Q: How does a helical binder hold on to a site where greasy side chains lie among acidic residues and exposed backbone groups? The target is a glyoxalase/fosfomycin resistance/dioxygenase domain-containing protein from Treponema socranskii, and the design is an 83-residue minibinder.

Target: MVFDHVCLQVSDILWCIQLFSDVFGMKISKHSGDLSHPSQVWLDAVLQLNEVKNATDNGTGIFGHLACCVPDTDAIIKKLYAYGGKSLPQGINWVQLPNGIILEILQQE

Starting binder: SMNADQQIRRNRREYKHAMVMLILELLYALGQVRQNAGGPADEARLQRKVYARLAPKMHREKAAYERELARLLRKRRRERRAQ

A model of the two together, with the target as the first chain:
Amino acid sequence: MVFDHVCLQVSDILWCIQLFSDVFGMKISKHSGDLSHPSQVWLDAVLQLNEVKNATDNGTGIFGHLACCVPDTDAIIKKLYAYGGKSLPQGINWVQLPNGIILEILQQE
Amino acid sequence: SMNADQQIRRNRREYKHAMVMLILELLYALGQVRQNAGGPADEARLQRKVYARLAPKMHREKAAYERELARLLRKRRRERRAQ
Repeated sequence: MVFDHVCLQVSDILWCIQLFSDVFGMKISKHSGDLSHPSQVWLDAVLQLNEVKNATDNGTGIFGHLACCVPDTDAIIKKLYAYGGKSLPQGINWVQLPNGIILEILQQE
Repeated sequence: SMNADQQIRRNRREYKHAMVMLILELLYALGQVRQNAGGPADEARLQRKVYARLAPKMHREKAAYERELARLLRKRRRERRAQ
């Protein structure tokens, strides 16, 4: 298994872009909406930021989801269901664990 | 032996994995600061320590990734000219 990306839900996406750019040297690799105020960005293709209303954060956001590349997606999803995981509307490859962690399960190439 | 295109994809996967691990460490460390800090000034001080520890690691990963990508892009151009 290798990690593909992590998603954060944030209340102030412009502040977060500035933080990850100035402190950690990351750059916008993709965006949705107006670049002057996007609704979503990807930083270095590894950090996805989604702007949401009412995010309770200290400027670093609420954990959204973790994307994992696995050899056999069907097998992993079945195991996650056995651990109490539940499907999500985003698709069959999206599972929320009992502790609230959201996983996006991707096919390893 | 892997060709340059295969190595570019592998380099990208390794970079993304390494960076996700560092981002998760950052989130954990900031969560610990929020939980343990004795007020806003203490929280800000502890956050700066987390940044000072993790930012160099992320910069090194990105620099190493970019160096290897540049090398592999030159290799790919040579391979495509030989075709």

A: It has to cover the nonpolar surface while finding partners for the polar groups it shields from water. The binder's first helix lies across the target's strands, and its second meets the helical patch at target L19, V23 and F24. All structures and binding changes here are computed, with none measured in a lab.

Q: Each round modifies the incumbent, the best design so far. Would ordering M21I give me a better binder than I have now?

A: Yes, a better one is predicted. Position 21, in the first helix, rests against target F3 as either methionine or isoleucine, so the contacts alone do not explain the gain. The stiffer, branched side chain may give up less freedom when it settles against the ring. M21I is carried forward.

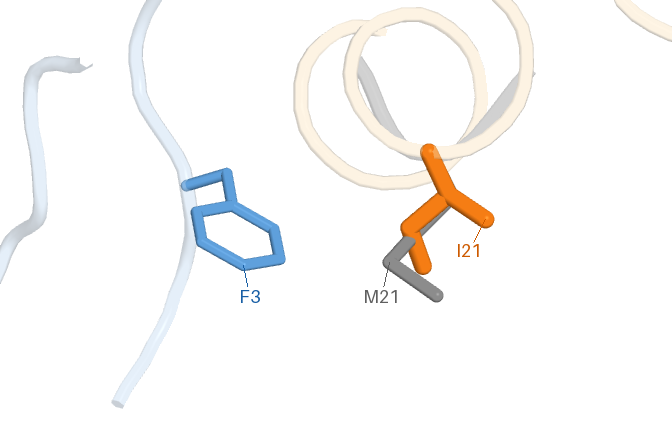
M21I beside target F3, with the old side chain in gray, the new one in orange and the target in blue. Dashes in these pictures mark polar contacts in a single prediction; a bond that most other predictions lack is treated as absent in the text.

Q: True or false: R12Y+R34W would boost the binder's affinity for the target.

A: False; predicted affinity goes down. In the first helix, position 12 only grazes target A45 before and after, while W34 leans on target N58 where arginine brushed G59. Elsewhere, binder K16 loses its close packing with target D4, and binder M19 with target M26. The bulky rings may shift the helix, but neither can be blamed separately. The pair is dropped.

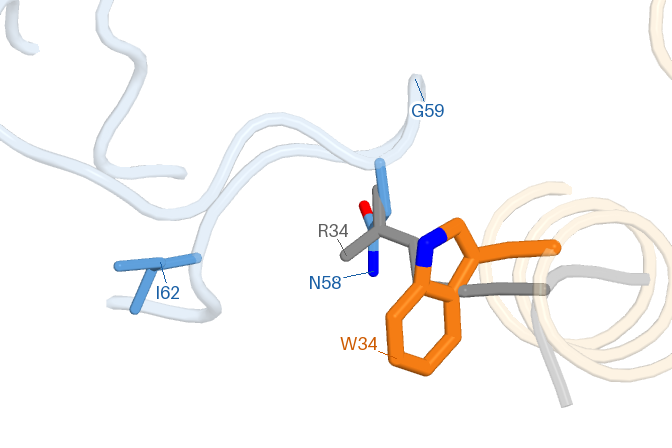
R34W with target N58, G59 and I62.

Q: What happens to binding if we go with V20T?

A: It gets weaker in the model. Binder V20, midway along the first helix, sits against target F3 and H5, and threonine keeps only F3. Binder I23 picks up target V46, but binder M19 loses target M26. Threonine is about the size of valine, so the likely cost is putting a hydroxyl where a methyl group suits the surroundings. V20 stays.

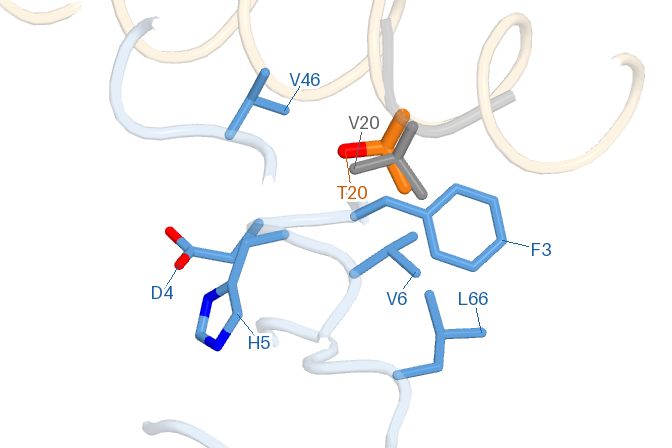
V20T among target F3, H5, V6 and V46.

Q: Would ordering K16E+K62M give me a better binder?

A: No, a far worse one is predicted. K16, in the first helix, forms a salt bridge with target D4. Glutamate still touches target V46 but sets a negative charge beside that aspartate. In the second helix, M62 lies against target G25 and M26, giving up lysine's salt bridge to D44 and hydrogen bond to the G25 backbone.

Binder R12 gains a hydrogen bond to the target D44 backbone and binder V20 reaches target V46, without rescuing the design. Charge repulsion is a plausible cause, though this round cannot separate the substitutions. Both are discarded.

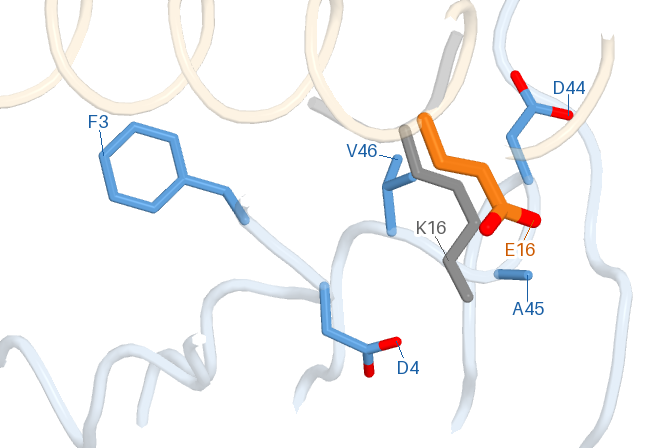
K16E with target D4, D44, A45 and V46.

Q: True or false: I23K would raise affinity.

A: False; computed affinity falls sharply. Binder I23, in the first helix, nestles against target V6 and L47. The lysine cannot be placed reliably, so there are no new contacts to interpret. Pushing a charge between nonpolar strand residues probably strips away its water and offers little in return. I23 is retained.

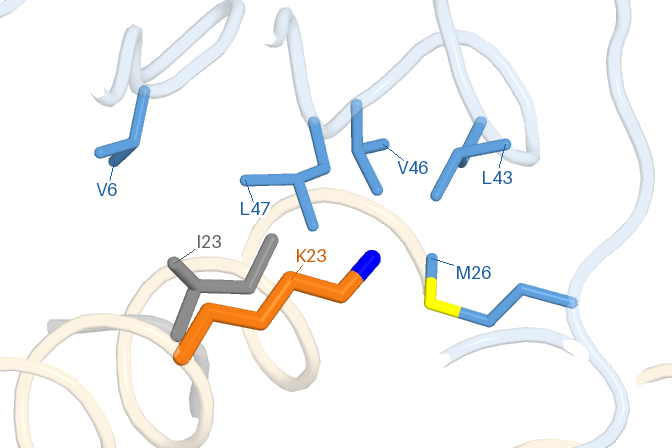
I23K among target V6, M26, V46 and L47.

Q: What does K16H do to binding?

A: It is predicted to weaken it. Histidine touches target D4, A45 and V46 and hydrogen bonds to the D4 backbone, but the salt bridge disappears, as does the contact between binder M19 and target M26. A shorter, mostly neutral side chain seems a poor replacement for a full positive charge beside D4. The lysine stays.

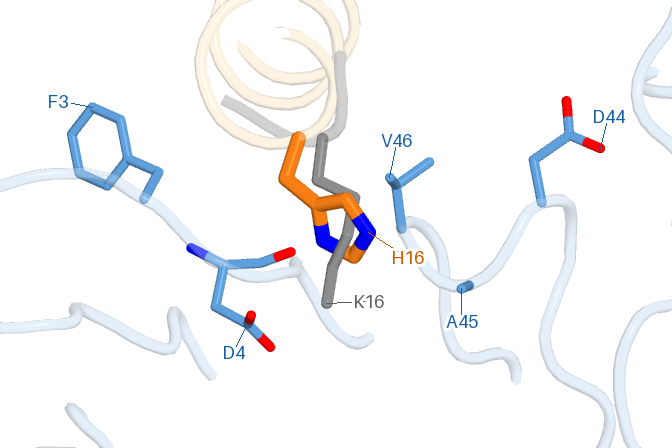
K16H next to target D4, A45 and V46.

Q: Would I get a better binder by ordering H17S?

A: No, the model expects a worse one. Binder H17, in the first helix, lies against target V2 and F3 and hydrogen bonds to the F3 backbone. Serine preserves that bond and the F3 contact but no longer reaches V2. This suggests that the ring's bulk contributes along with its polarity, and H17 remains.

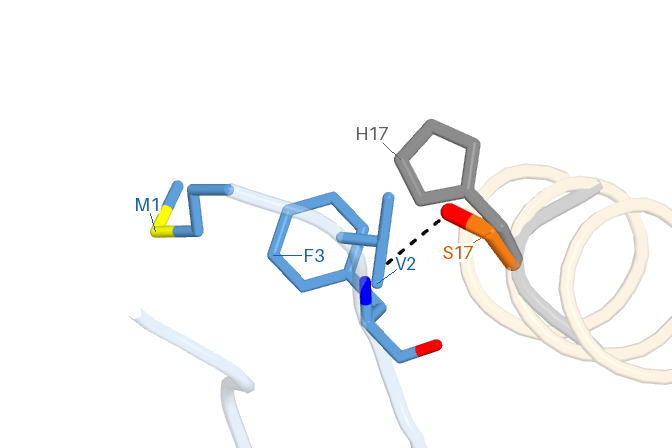
H17S beside target M1, V2 and F3.

Q: True or false: M58F would strengthen binding.

A: True, predicted affinity goes up. Binder M58, in the second helix, touches target F24. Phenylalanine keeps that contact and extends to target M26, although binder L24 loses touch with target L66. A broad, flat ring plausibly fits well against both an aromatic neighbor and a methionine. M58F joins M21I in the incumbent.

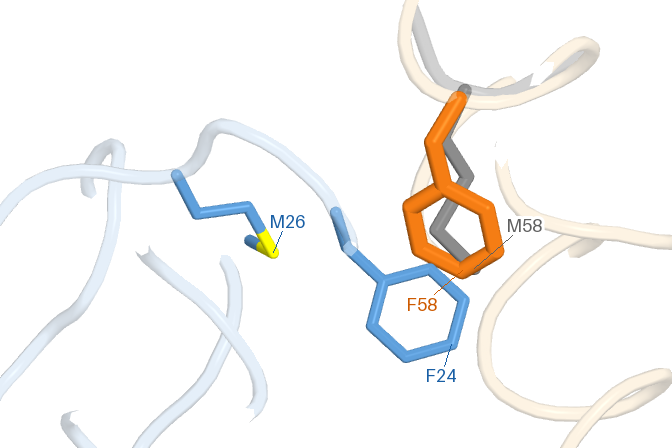
M58F with target F24 and M26.

Q: What happens if we go with H17F?

A: Modelled binding gets much weaker. Phenylalanine still meets target F3, but it loses V2 and cannot hydrogen bond to the F3 backbone. Binder L27 gains contact with target F63, while binder Y51 loses target V23. Taken with the serine result, this suggests that position 17 needs both a polar group and enough reach, which histidine supplies. H17F is dropped.

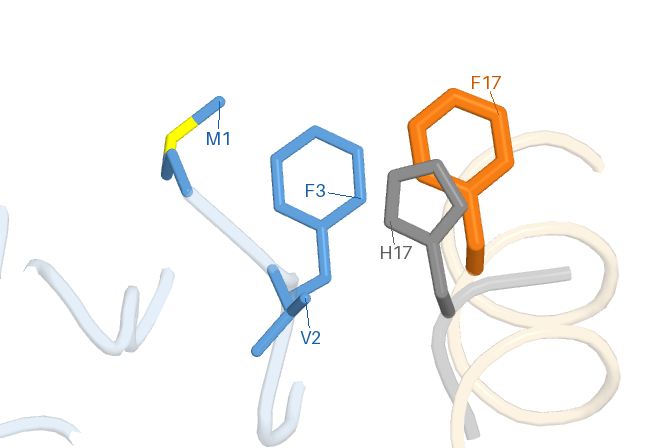
H17F beside target M1, V2 and F3.

Q: Would ordering K16R improve on the incumbent?

A: No, it is predicted to be an equivalent binder. Arginine keeps the salt bridge to target D4 and the contact with V46. Given the setbacks with histidine and the glutamate-containing pair, a positive charge on a long side chain appears to matter more than its exact shape. The incumbent keeps K16.

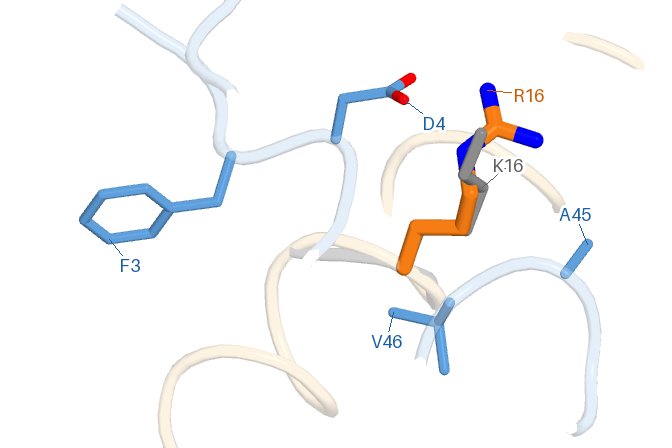
K16R with target D4, A45 and V46.

Q: True or false: F58L would boost affinity.

A: False; the expected affinity drops. Leucine holds on to target F24 but falls short of M26, just as the original methionine did. All three residues are hydrophobic, so phenylalanine's advantage probably comes from spanning both target side chains. F58 stays.

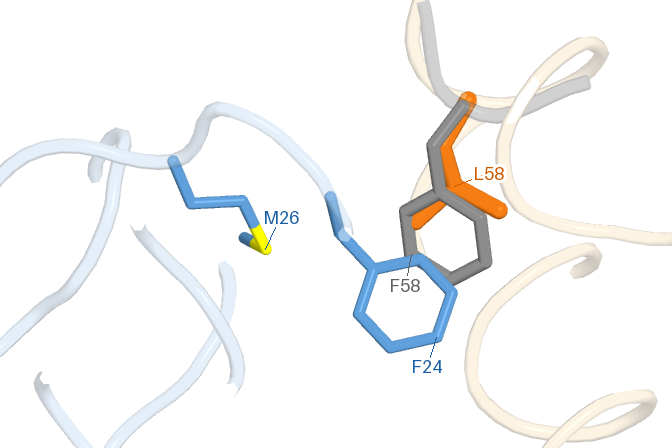
F58L against target F24 and M26.

Q: How does binding respond to L26V+R34N?

A: It weakens in the prediction. Binder L26 fits against target F20 and F24, whereas the shorter valine reaches only F24. Farther along the first helix, R34 rests on target N58, and asparagine makes no lasting contact. Each substitution shortens a side chain and loses a partner, so either could be responsible. Neither is kept.

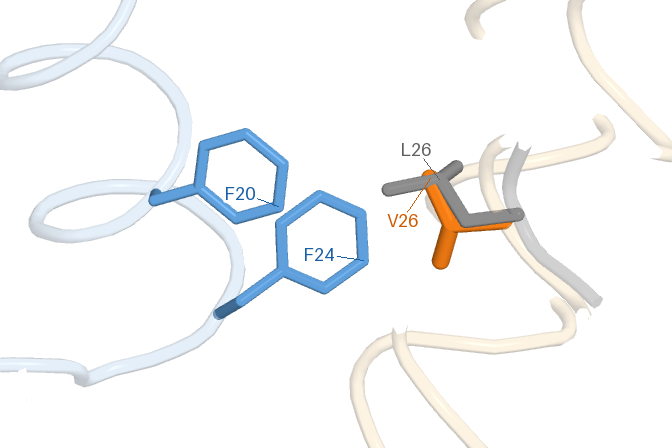
L26V with target F20 and F24.

Q: Would ordering R12V+L27Y give me a better binder?

A: Yes, according to the model. Binder R12 only skims target A45, and valine has no consistent partner. Binder L27, in the first helix, touches target L8 in the incumbent. Tyrosine keeps L8, adds T60 and F63, and hydrogen bonds to the F63 backbone. Binder L24 also comes to rest on target F63.

Tyrosine suits a place where nonpolar side chains border exposed backbone. That makes it the likelier source of the gain, though neither substitution is tested alone. Both enter the incumbent.

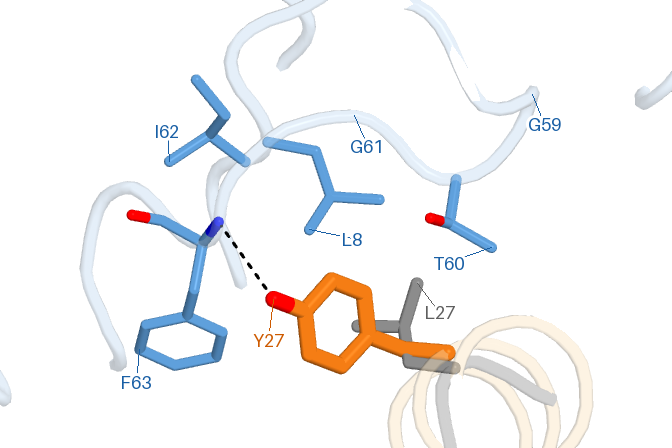
L27Y among target L8, T60, I62 and F63.

Q: True or false: K16L+I21V would increase affinity.

A: False; predicted affinity goes down a long way. L16 keeps the contact with target V46 but loses both the packing and the salt bridge with D4. V21 still touches target F3, with a smaller side chain. Losing the charge fits the earlier results at position 16, although the valine may add to the damage. The incumbent is unchanged.

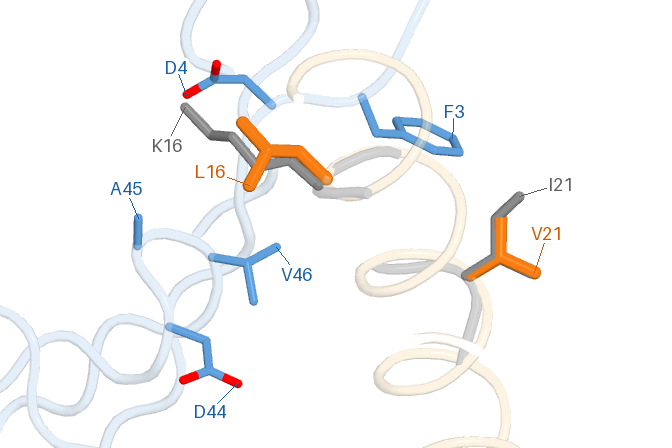
K16L+I21V, shown with target F3, D4 and V46.

Q: What happens to binding with K62I?

A: Nothing really; the computed binding is roughly unchanged. Isoleucine sits against target G25, giving up lysine's hydrogen bond to that backbone and its salt bridge to target D44. Those interactions may be exposed enough to water to be worth little, or the new packing may offset them. This also hints that K16E is the more harmful half of K16E+K62M. K62 stays.

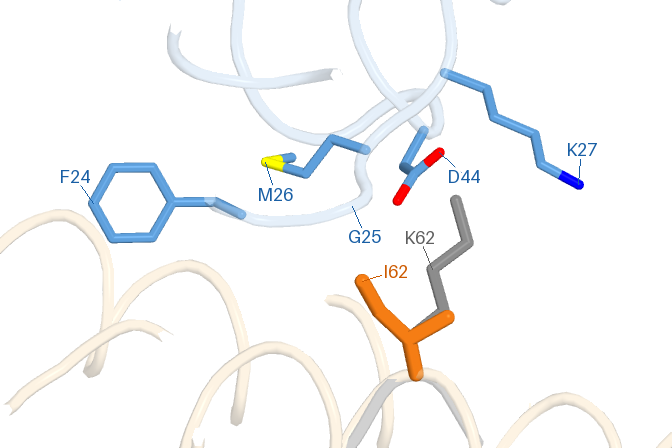
K62I near target G25, M26 and D44.

Q: Is L26A+Y27F worth ordering for a better binder?

A: No, it is predicted to be worse. Alanine withdraws from target F20 and F24 altogether. F27 keeps target L8 and F63 and trades T60 for I62, but without a hydroxyl it loses the bond to the F63 backbone. Lost packing and lost hydrogen bonding are both plausible costs, and their shares are unknown. L26 and Y27 remain.

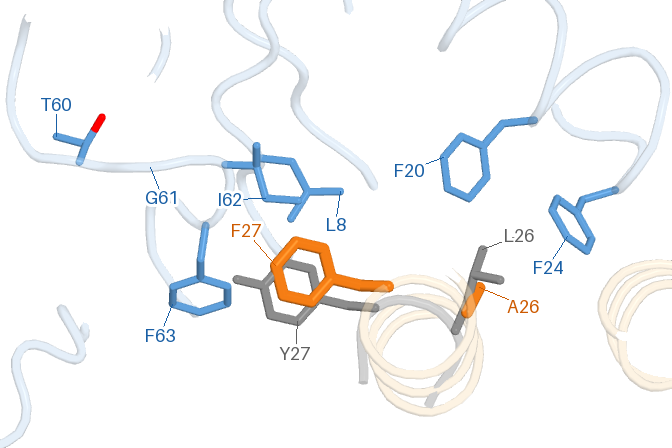
L26A+Y27F with target L8, F20, F24, I62 and F63.

Q: True or false: Y15H would boost affinity.

A: False; modelled affinity goes down. Binder Y15, in the first helix, hydrogen bonds to target D44, while histidine finds no stable partner, probably because it is too short. The surroundings shift as well. Binder R13, K16 and V20 gain contacts with target V2, A45 and V46, respectively. Binder M19 and A55 lose target M26 and V23, and binder K62 loses its bond to the target G25 backbone. Y15 may therefore help to seat the binder, and it is retained.

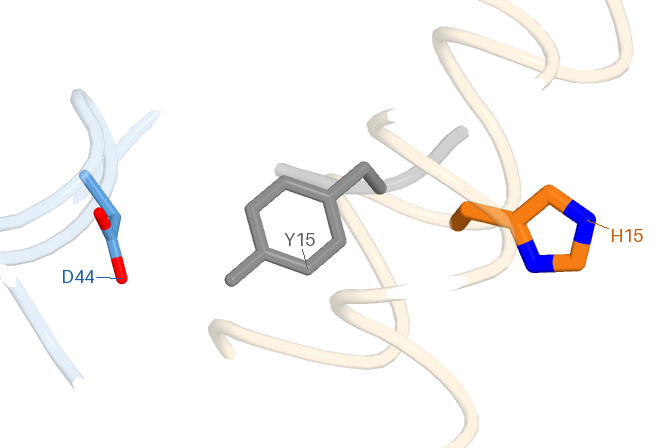
Y15H beside target D44.

Q: What happens if we go with F58L now that R12V+L27Y is in place?

A: Predicted binding again gets weaker. Leucine touches target F24 but leaves M26, as it did before. The preference for the larger ring seems to hold despite the changes in the first helix, so F58 stays.

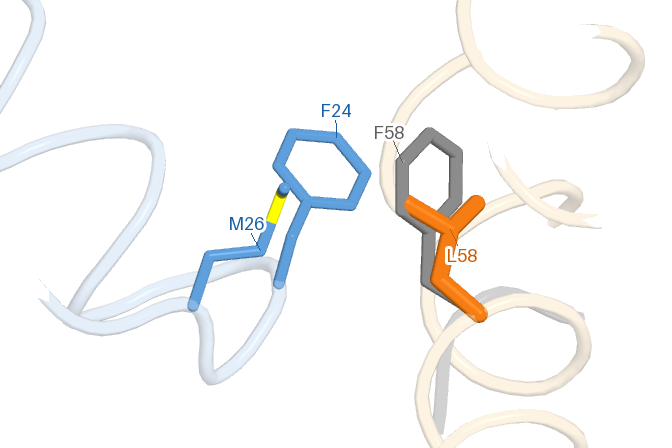
F58L alongside target F24 and M26.

Q: Which design comes out best overall?

A: The one carrying R12V+M21I+L27Y+M58F. It is predicted to bind far better than the starting design, and its interface is modelled with confidence.

Final binder: SMNADQQIRRNVREYKHAMVILILELYYALGQVRQNAGGPADEARLQRKVYARLAPKFHREKAAYERELARLLRKRRRERRAQ

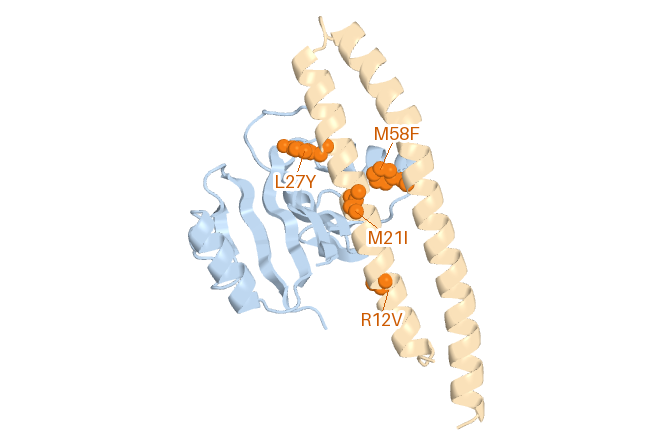
The final complex, with the target in pale blue, the binder in pale orange and the side chains that differ from the start as orange spheres.

Q: What does this target want from a binder?

A: The predictions favor a nonpolar core, with binder V20 and I21 on target F3, binder I23 on target V6 and L47, and an aromatic ring at binder 58 spanning target F24 and M26. They also lean toward L26 against target F20 and F24, and Y27 bonding to the target F63 backbone, though that evidence comes from paired substitutions.

Around that core, they favor lysine or arginine at binder 16 for target D4, histidine at 17 for target V2 and the F3 backbone, and tyrosine at 15 for target D44. Position 62 is more forgiving and accepts isoleucine despite losing a salt bridge. The predictions argue against a charge at 23, a hydroxyl at 20, a neutral or acidic residue at 16, a purely nonpolar ring at 17, and shorter side chains that no longer reach their partners.